# Shaping a minibinder for a Paenibacillus LytTR-type protein

The target is an HTH LytTR-type domain-containing protein from Paenibacillus.

Target sequence: MQIPVVKKLSKKDFVIEMIAVADVLYTYIQDGTLMYQTKRETYSQISTLEEQERFLMTNGFQKVERGYLVQMNKIEYFDEERSCVFFEQHPASKDAPNAPVSRIHKKDVEMFGKPAAIKDKRIHLSNS

Starting binder sequence: MSKKEENILELAGIAIRSFQKLFEDIRKDVKDEKERERLLKKARDAFKRVMKILGKEYEKAAAA

Every structure and every verdict on binding here comes from prediction, not measurement.

## The helix faces

The first candidate, the A15->T/V30->T/L54->H variant, is predicted to bind the target better and becomes the working design. On binder helix 1, T15 rests against target P4, which the smaller alanine only grazed. On helix 2, H54 gives up leucine's packing against target M18, while loop position 30 makes no lasting contact before or after. A closer fit at P4 may help, but other contacts also come and go, and no single change can take the credit.

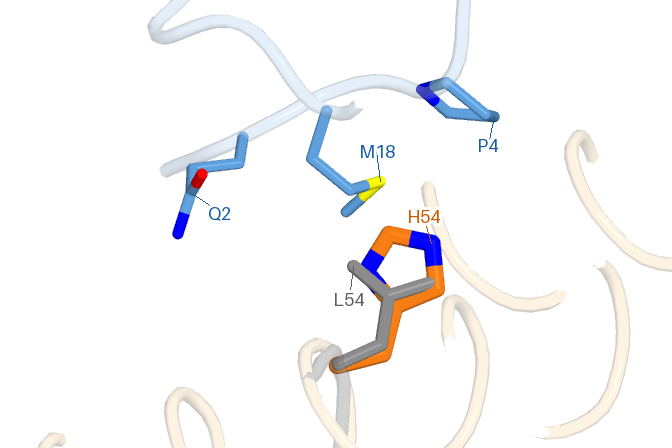
Binder change L54->H beside target Q2, P4 and M18, with the old side chain gray, the new one orange and target residues blue. Here and below, any dashes link polar atoms that lie close in one sampled model; the description keeps to bonds found in a majority of the models.

After K42->Y, the binder likely binds far more loosely. K42, on helix 2, forms a salt bridge with target D13, lies against target F14 and hydrogen-bonds to its backbone. The tyrosine candidate has no reliable modelled placement, perhaps because a rigid ring cannot fit where the flexible lysine does.

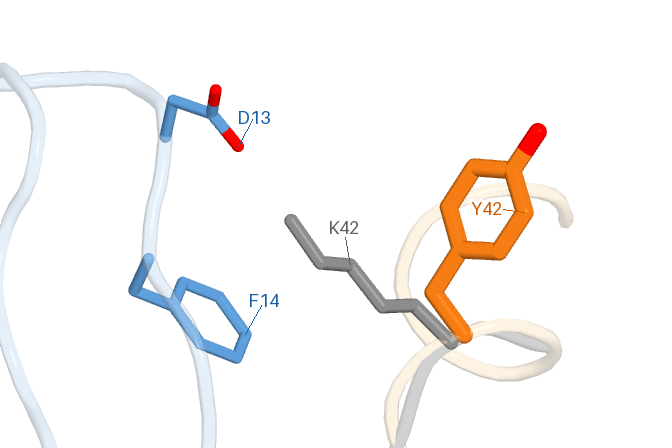
Binder change K42->Y, overlaid on the working design's pose near target D13 and F14.

The predicted outcome of I14->V/K21->L/R38->N for engagement of the target is a large loss. In the working design, I14 on helix 1 meets target E51 and F55, K21 lies along target S47 and T48, and R38 on helix 2 brushes target K12. Valine shortens a hydrophobic contact and leucine brings a nonpolar group to a polar loop, but without a dependable pose either explanation is conjecture.

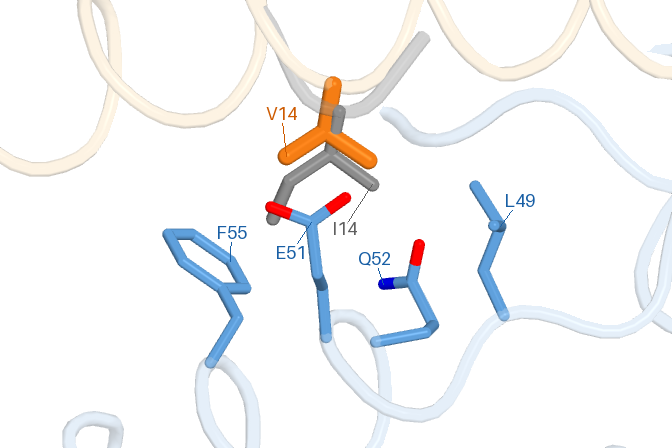
Binder change I14->V, overlaid on the working design's pose near target L49, E51, Q52 and F55.

Introduced into this binder, V50->A is a predicted improvement for binding, and it joins the working design. On helix 2, valine touched target P4 and M18, whereas alanine touches only M18. Meanwhile binder L22 gains contact with target I46, and binder I53 with target Q2, although binder R49 loses a hydrogen bond and E57 some packing. The smaller, helix-favoring residue may let the helices settle more comfortably against the target.

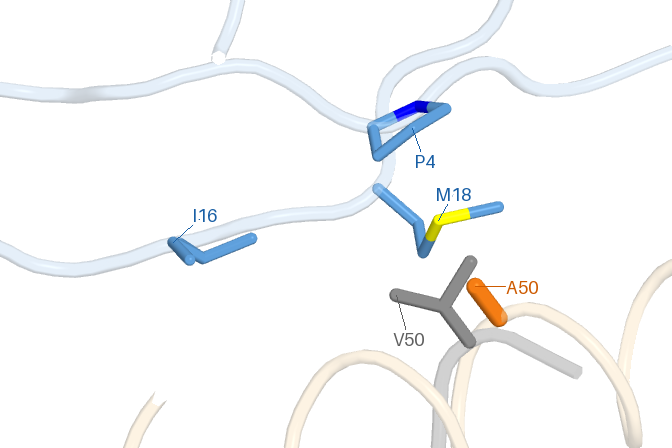
Binder change V50->A beside target P4, I16 and M18.

## Helix 1 and the target loop at I46

Introducing R17->P/S18->E/F19->W is expected to lower binding sharply. Binder R17 pairs with target E51, S18 fits against target I46 and S47, and F19 contacts target P4, I16 and I46. No convincing complex emerges for this candidate. Proline may disrupt the helix, and the two larger side chains may crowd the interface.

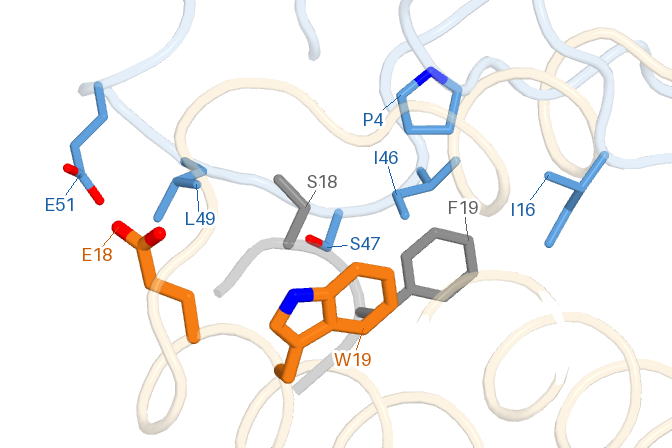
Binder changes S18->E/F19->W, overlaid on the working design's pose near target P4, I16, I46, S47, L49 and E51.

K21->N probably makes little difference to predicted binding, so the working design keeps lysine. Packing against target S47 and T48 gives way to a hydrogen bond with the T48 backbone. This polar loop seems to accept either arrangement.

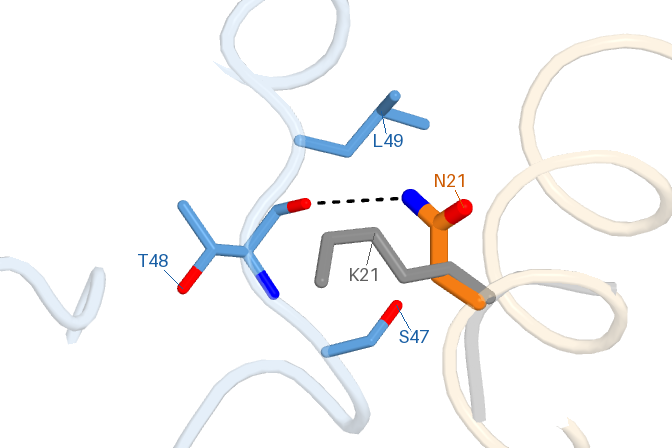
Binder change K21->N beside target S47, T48 and L49.

## Helix 2 and the target strand at D13

The K42->E variant shows no real gain or loss in computed binding and is not adopted. Glutamate loses lysine's interactions with target D13 and F14 and forms no stable replacement. The contacts do not explain this tolerance, but it suggests that the K42 salt bridge is dispensable.

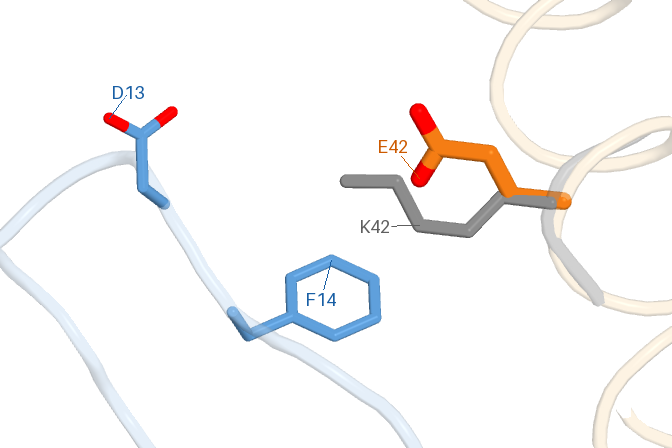
Binder change K42->E beside target D13 and F14.

After K42->F, the binder is predicted to bind much more loosely. Phenylalanine also fails to engage the target, but now the whole pose shifts. Binder R38 loses the salt bridge it makes to target D13 in the working design, L39 leaves target F14, and E57 loses its hydrogen bond to target Q2. Taken with tyrosine and glutamate, this suggests that gaining a ring costs more than losing lysine.

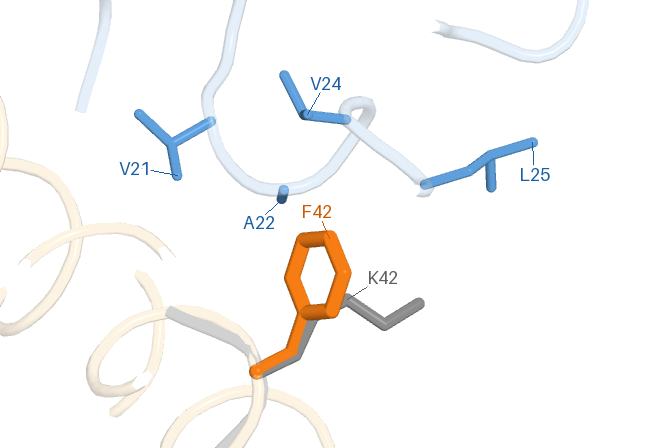
Binder change K42->F near target V21, A22, V24 and L25, with the earlier binder overlaid on the candidate's pose.

## The rim and the hydrophobic center

The modelled outcome of K21->R/K42->Y/E57->M is a large loss of binding. Arginine preserves the charge beside target S47 and T48, but methionine cannot reproduce the hydrogen bonds between E57, late in helix 2, and the backbone of target M1 and Q2. The candidate finds no credible pose. Since K42->Y was damaging alone, the result says little about its companions.

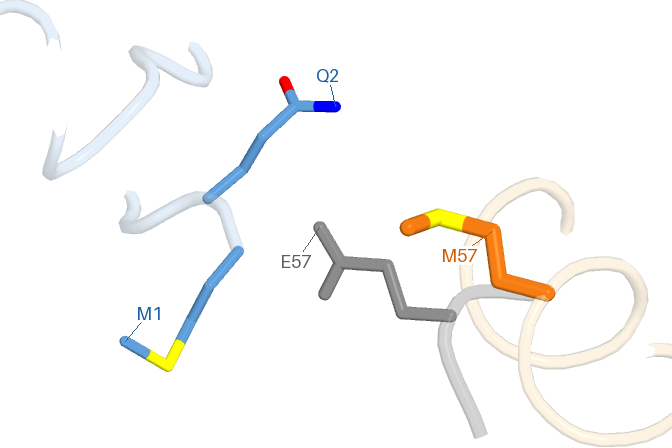
Binder change E57->M, overlaid on the working design's pose near target M1 and Q2.

Introduced into the working design, F19->S/L22->Y/E57->L is a severe setback for predicted binding. Serine removes the ring that meets target P4, I16 and I46, tyrosine adds bulk beside I46, and leucine removes the polar group facing target M1 and Q2. Lost hydrophobic packing is a plausible cause, though the candidate's placement is too uncertain to show it.

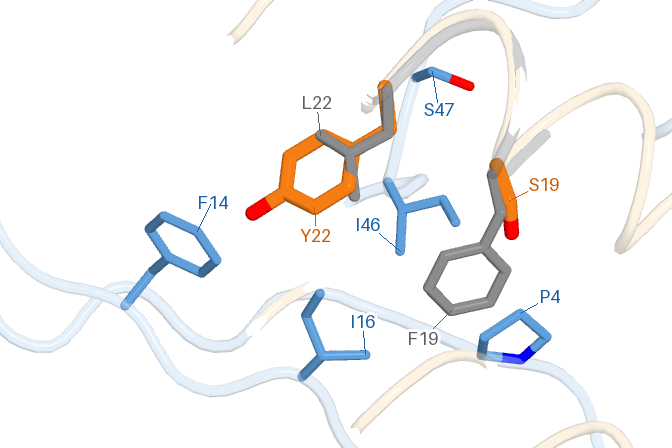
Binder changes F19->S/L22->Y, overlaid on the working design's pose near target P4, F14, I16, I46 and S47.

Introducing N7->S/A46->G/H54->Q is expected to leave binding about intact, and the working design stays as it is. Early in helix 1, S7 retains asparagine's hydrogen bond to target N59. On helix 2, G46 loses most of alanine's contact with target I16, while Q54 hydrogen-bonds to the backbone of target Q2, which histidine only skimmed. Small gains and losses may cancel.

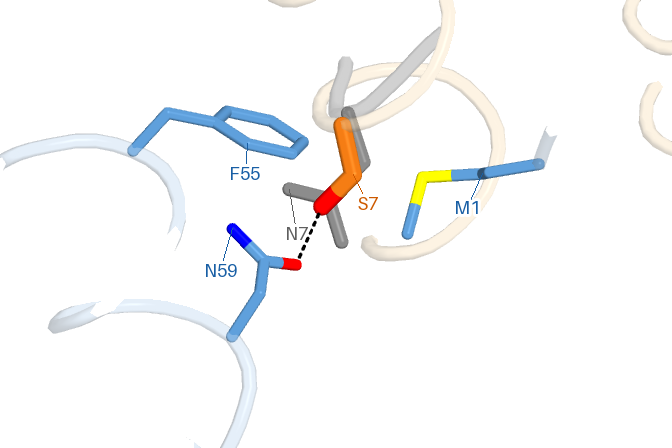
Binder change N7->S beside target M1, F55 and N59.

F19->Q/L39->G/E57->K probably impairs binding, and by a wide predicted margin. Glutamine puts a polar amide at the target's P4, I16 and I46 patch, glycine removes the side chain covering target F14, and lysine reverses the charge near target M1. Any of these could hurt, and there is no trustworthy pose to distinguish them.

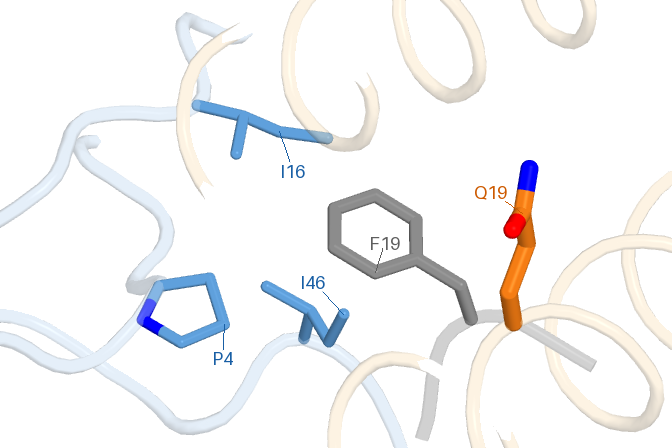
Binder change F19->Q, overlaid on the working design's pose near target P4, I16 and I46.

The I14->E/L22->I/K42->Q variant is predicted to bind far worse and is dropped. Its position on the target is unresolved. Glutamate would put a negative charge where I14 packs against target F55 and the acidic E51, which makes it a reasonable suspect. However, the candidate also alters the side chains facing target I46 and D13.

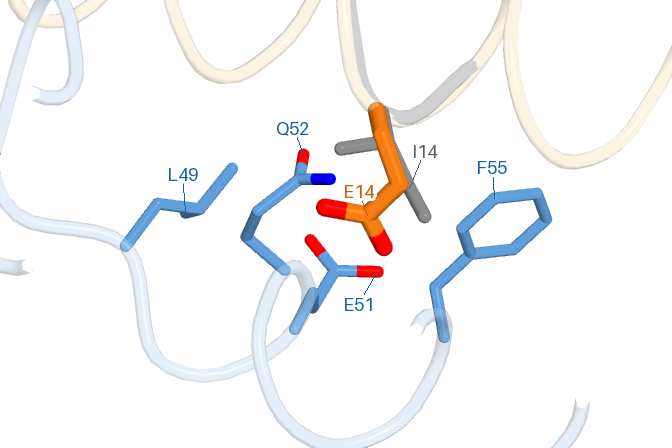
Binder change I14->E, overlaid on the working design's pose near target L49, E51, Q52 and F55.

For S18->A/F19->Y/R38->Q, the computed outcome is a large loss of engagement. These modest substitutions remove a hydroxyl beside target I46 and S47, add one at the hydrophobic patch around target I16, and neutralize a partner of target D13. No dependable pose results. The center may be sensitive to where polar groups sit, although the lost salt bridge could also matter.

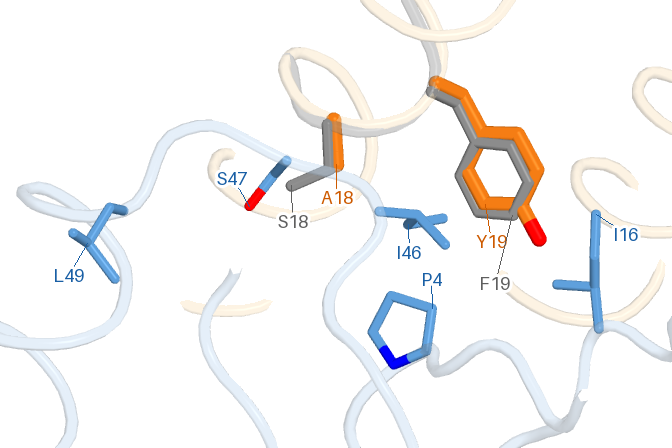
Binder changes S18->A/F19->Y beside target P4, I16, I46, S47 and L49.

## The target's E51 helix and N-terminus

In this binder, R17->N/K21->H/E57->L is a major setback for modelled binding. Asparagine cannot keep the salt bridge to target E51, histidine puts a ring beside target S47 and T48, and leucine's side chain cannot hydrogen-bond to target M1 or Q2. The candidate cannot be placed with confidence, perhaps because these polar contacts together help orient the helices.

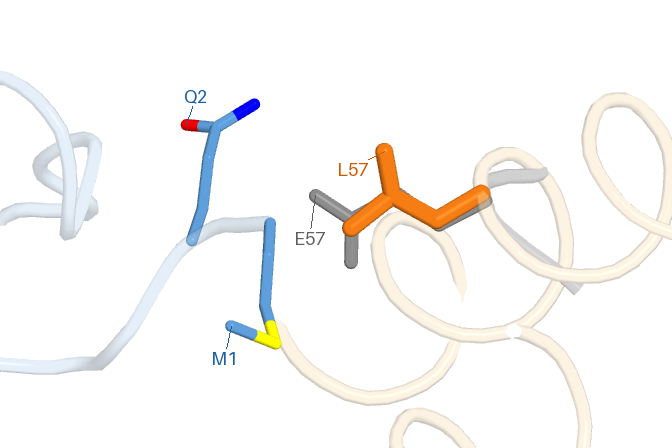
Binder change E57->L, overlaid on the working design's pose near target M1 and Q2.

Introducing L11->V/R17->L/L39->Q is predicted to lower binding. On helix 1, V11 still meets target M1 and F55 but no longer reaches I3, and L17 trades the salt bridge for glancing contact with target L49 and E51. Binder Q39 keeps leucine's contact with target F14. The helix 1 losses offer the likelier explanation, though neither is tested alone.

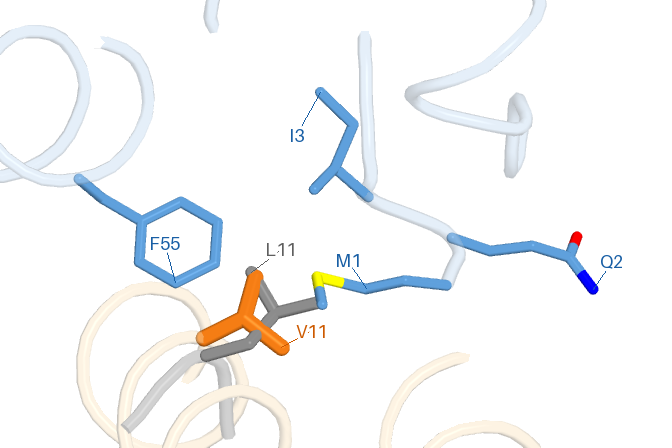
Binder change L11->V beside target M1, Q2, I3 and F55.

## The whole interface

The best design carries A15->T/V30->T/V50->A/L54->H. Its interface is confidently modelled, and it is predicted to bind far better than the starting binder.

Final binder sequence: MSKKEENILELAGITIRSFQKLFEDIRKDTKDEKERERLLKKARDAFKRAMKIHGKEYEKAAAA

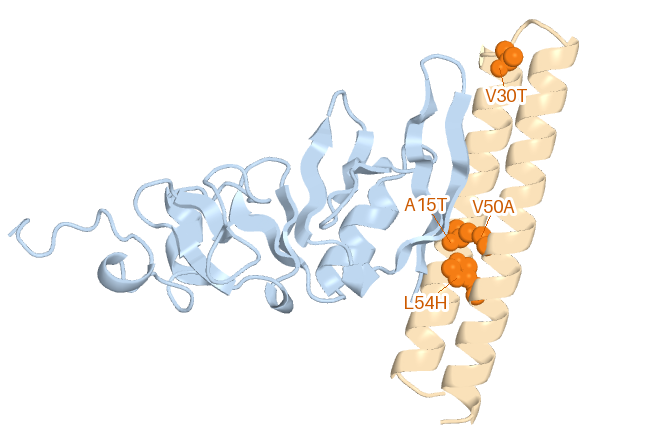
The final complex, with the target pale blue, the binder pale orange and side chains that differ from the start as orange spheres.

The predictions favor a hydrophobic face on binder helix 1, with L11 and I14 against target F55, F19 against target P4, I16 and I46, and L22 beside I46. Small side chains accompany it: T15 and S18 on the same helix, and A46 and A50 on helix 2. Alanine at 50 is the only improvement shown in isolation.

Around this center, the favored binder pairs R17 with target E51 and R38 with target D13, covers target F14 with L39, and offers E57 to the target's N-terminal backbone. Binder positions 7, 21, 42 and 54 each tolerate at least one polar alternative.

The clearest thing to avoid is an aromatic ring at binder position 42. The predictions also disfavor every candidate that replaces binder L11, I14, R17, S18, F19, L22, R38, L39 or E57, although those changes always come in groups, so their individual costs remain uncertain.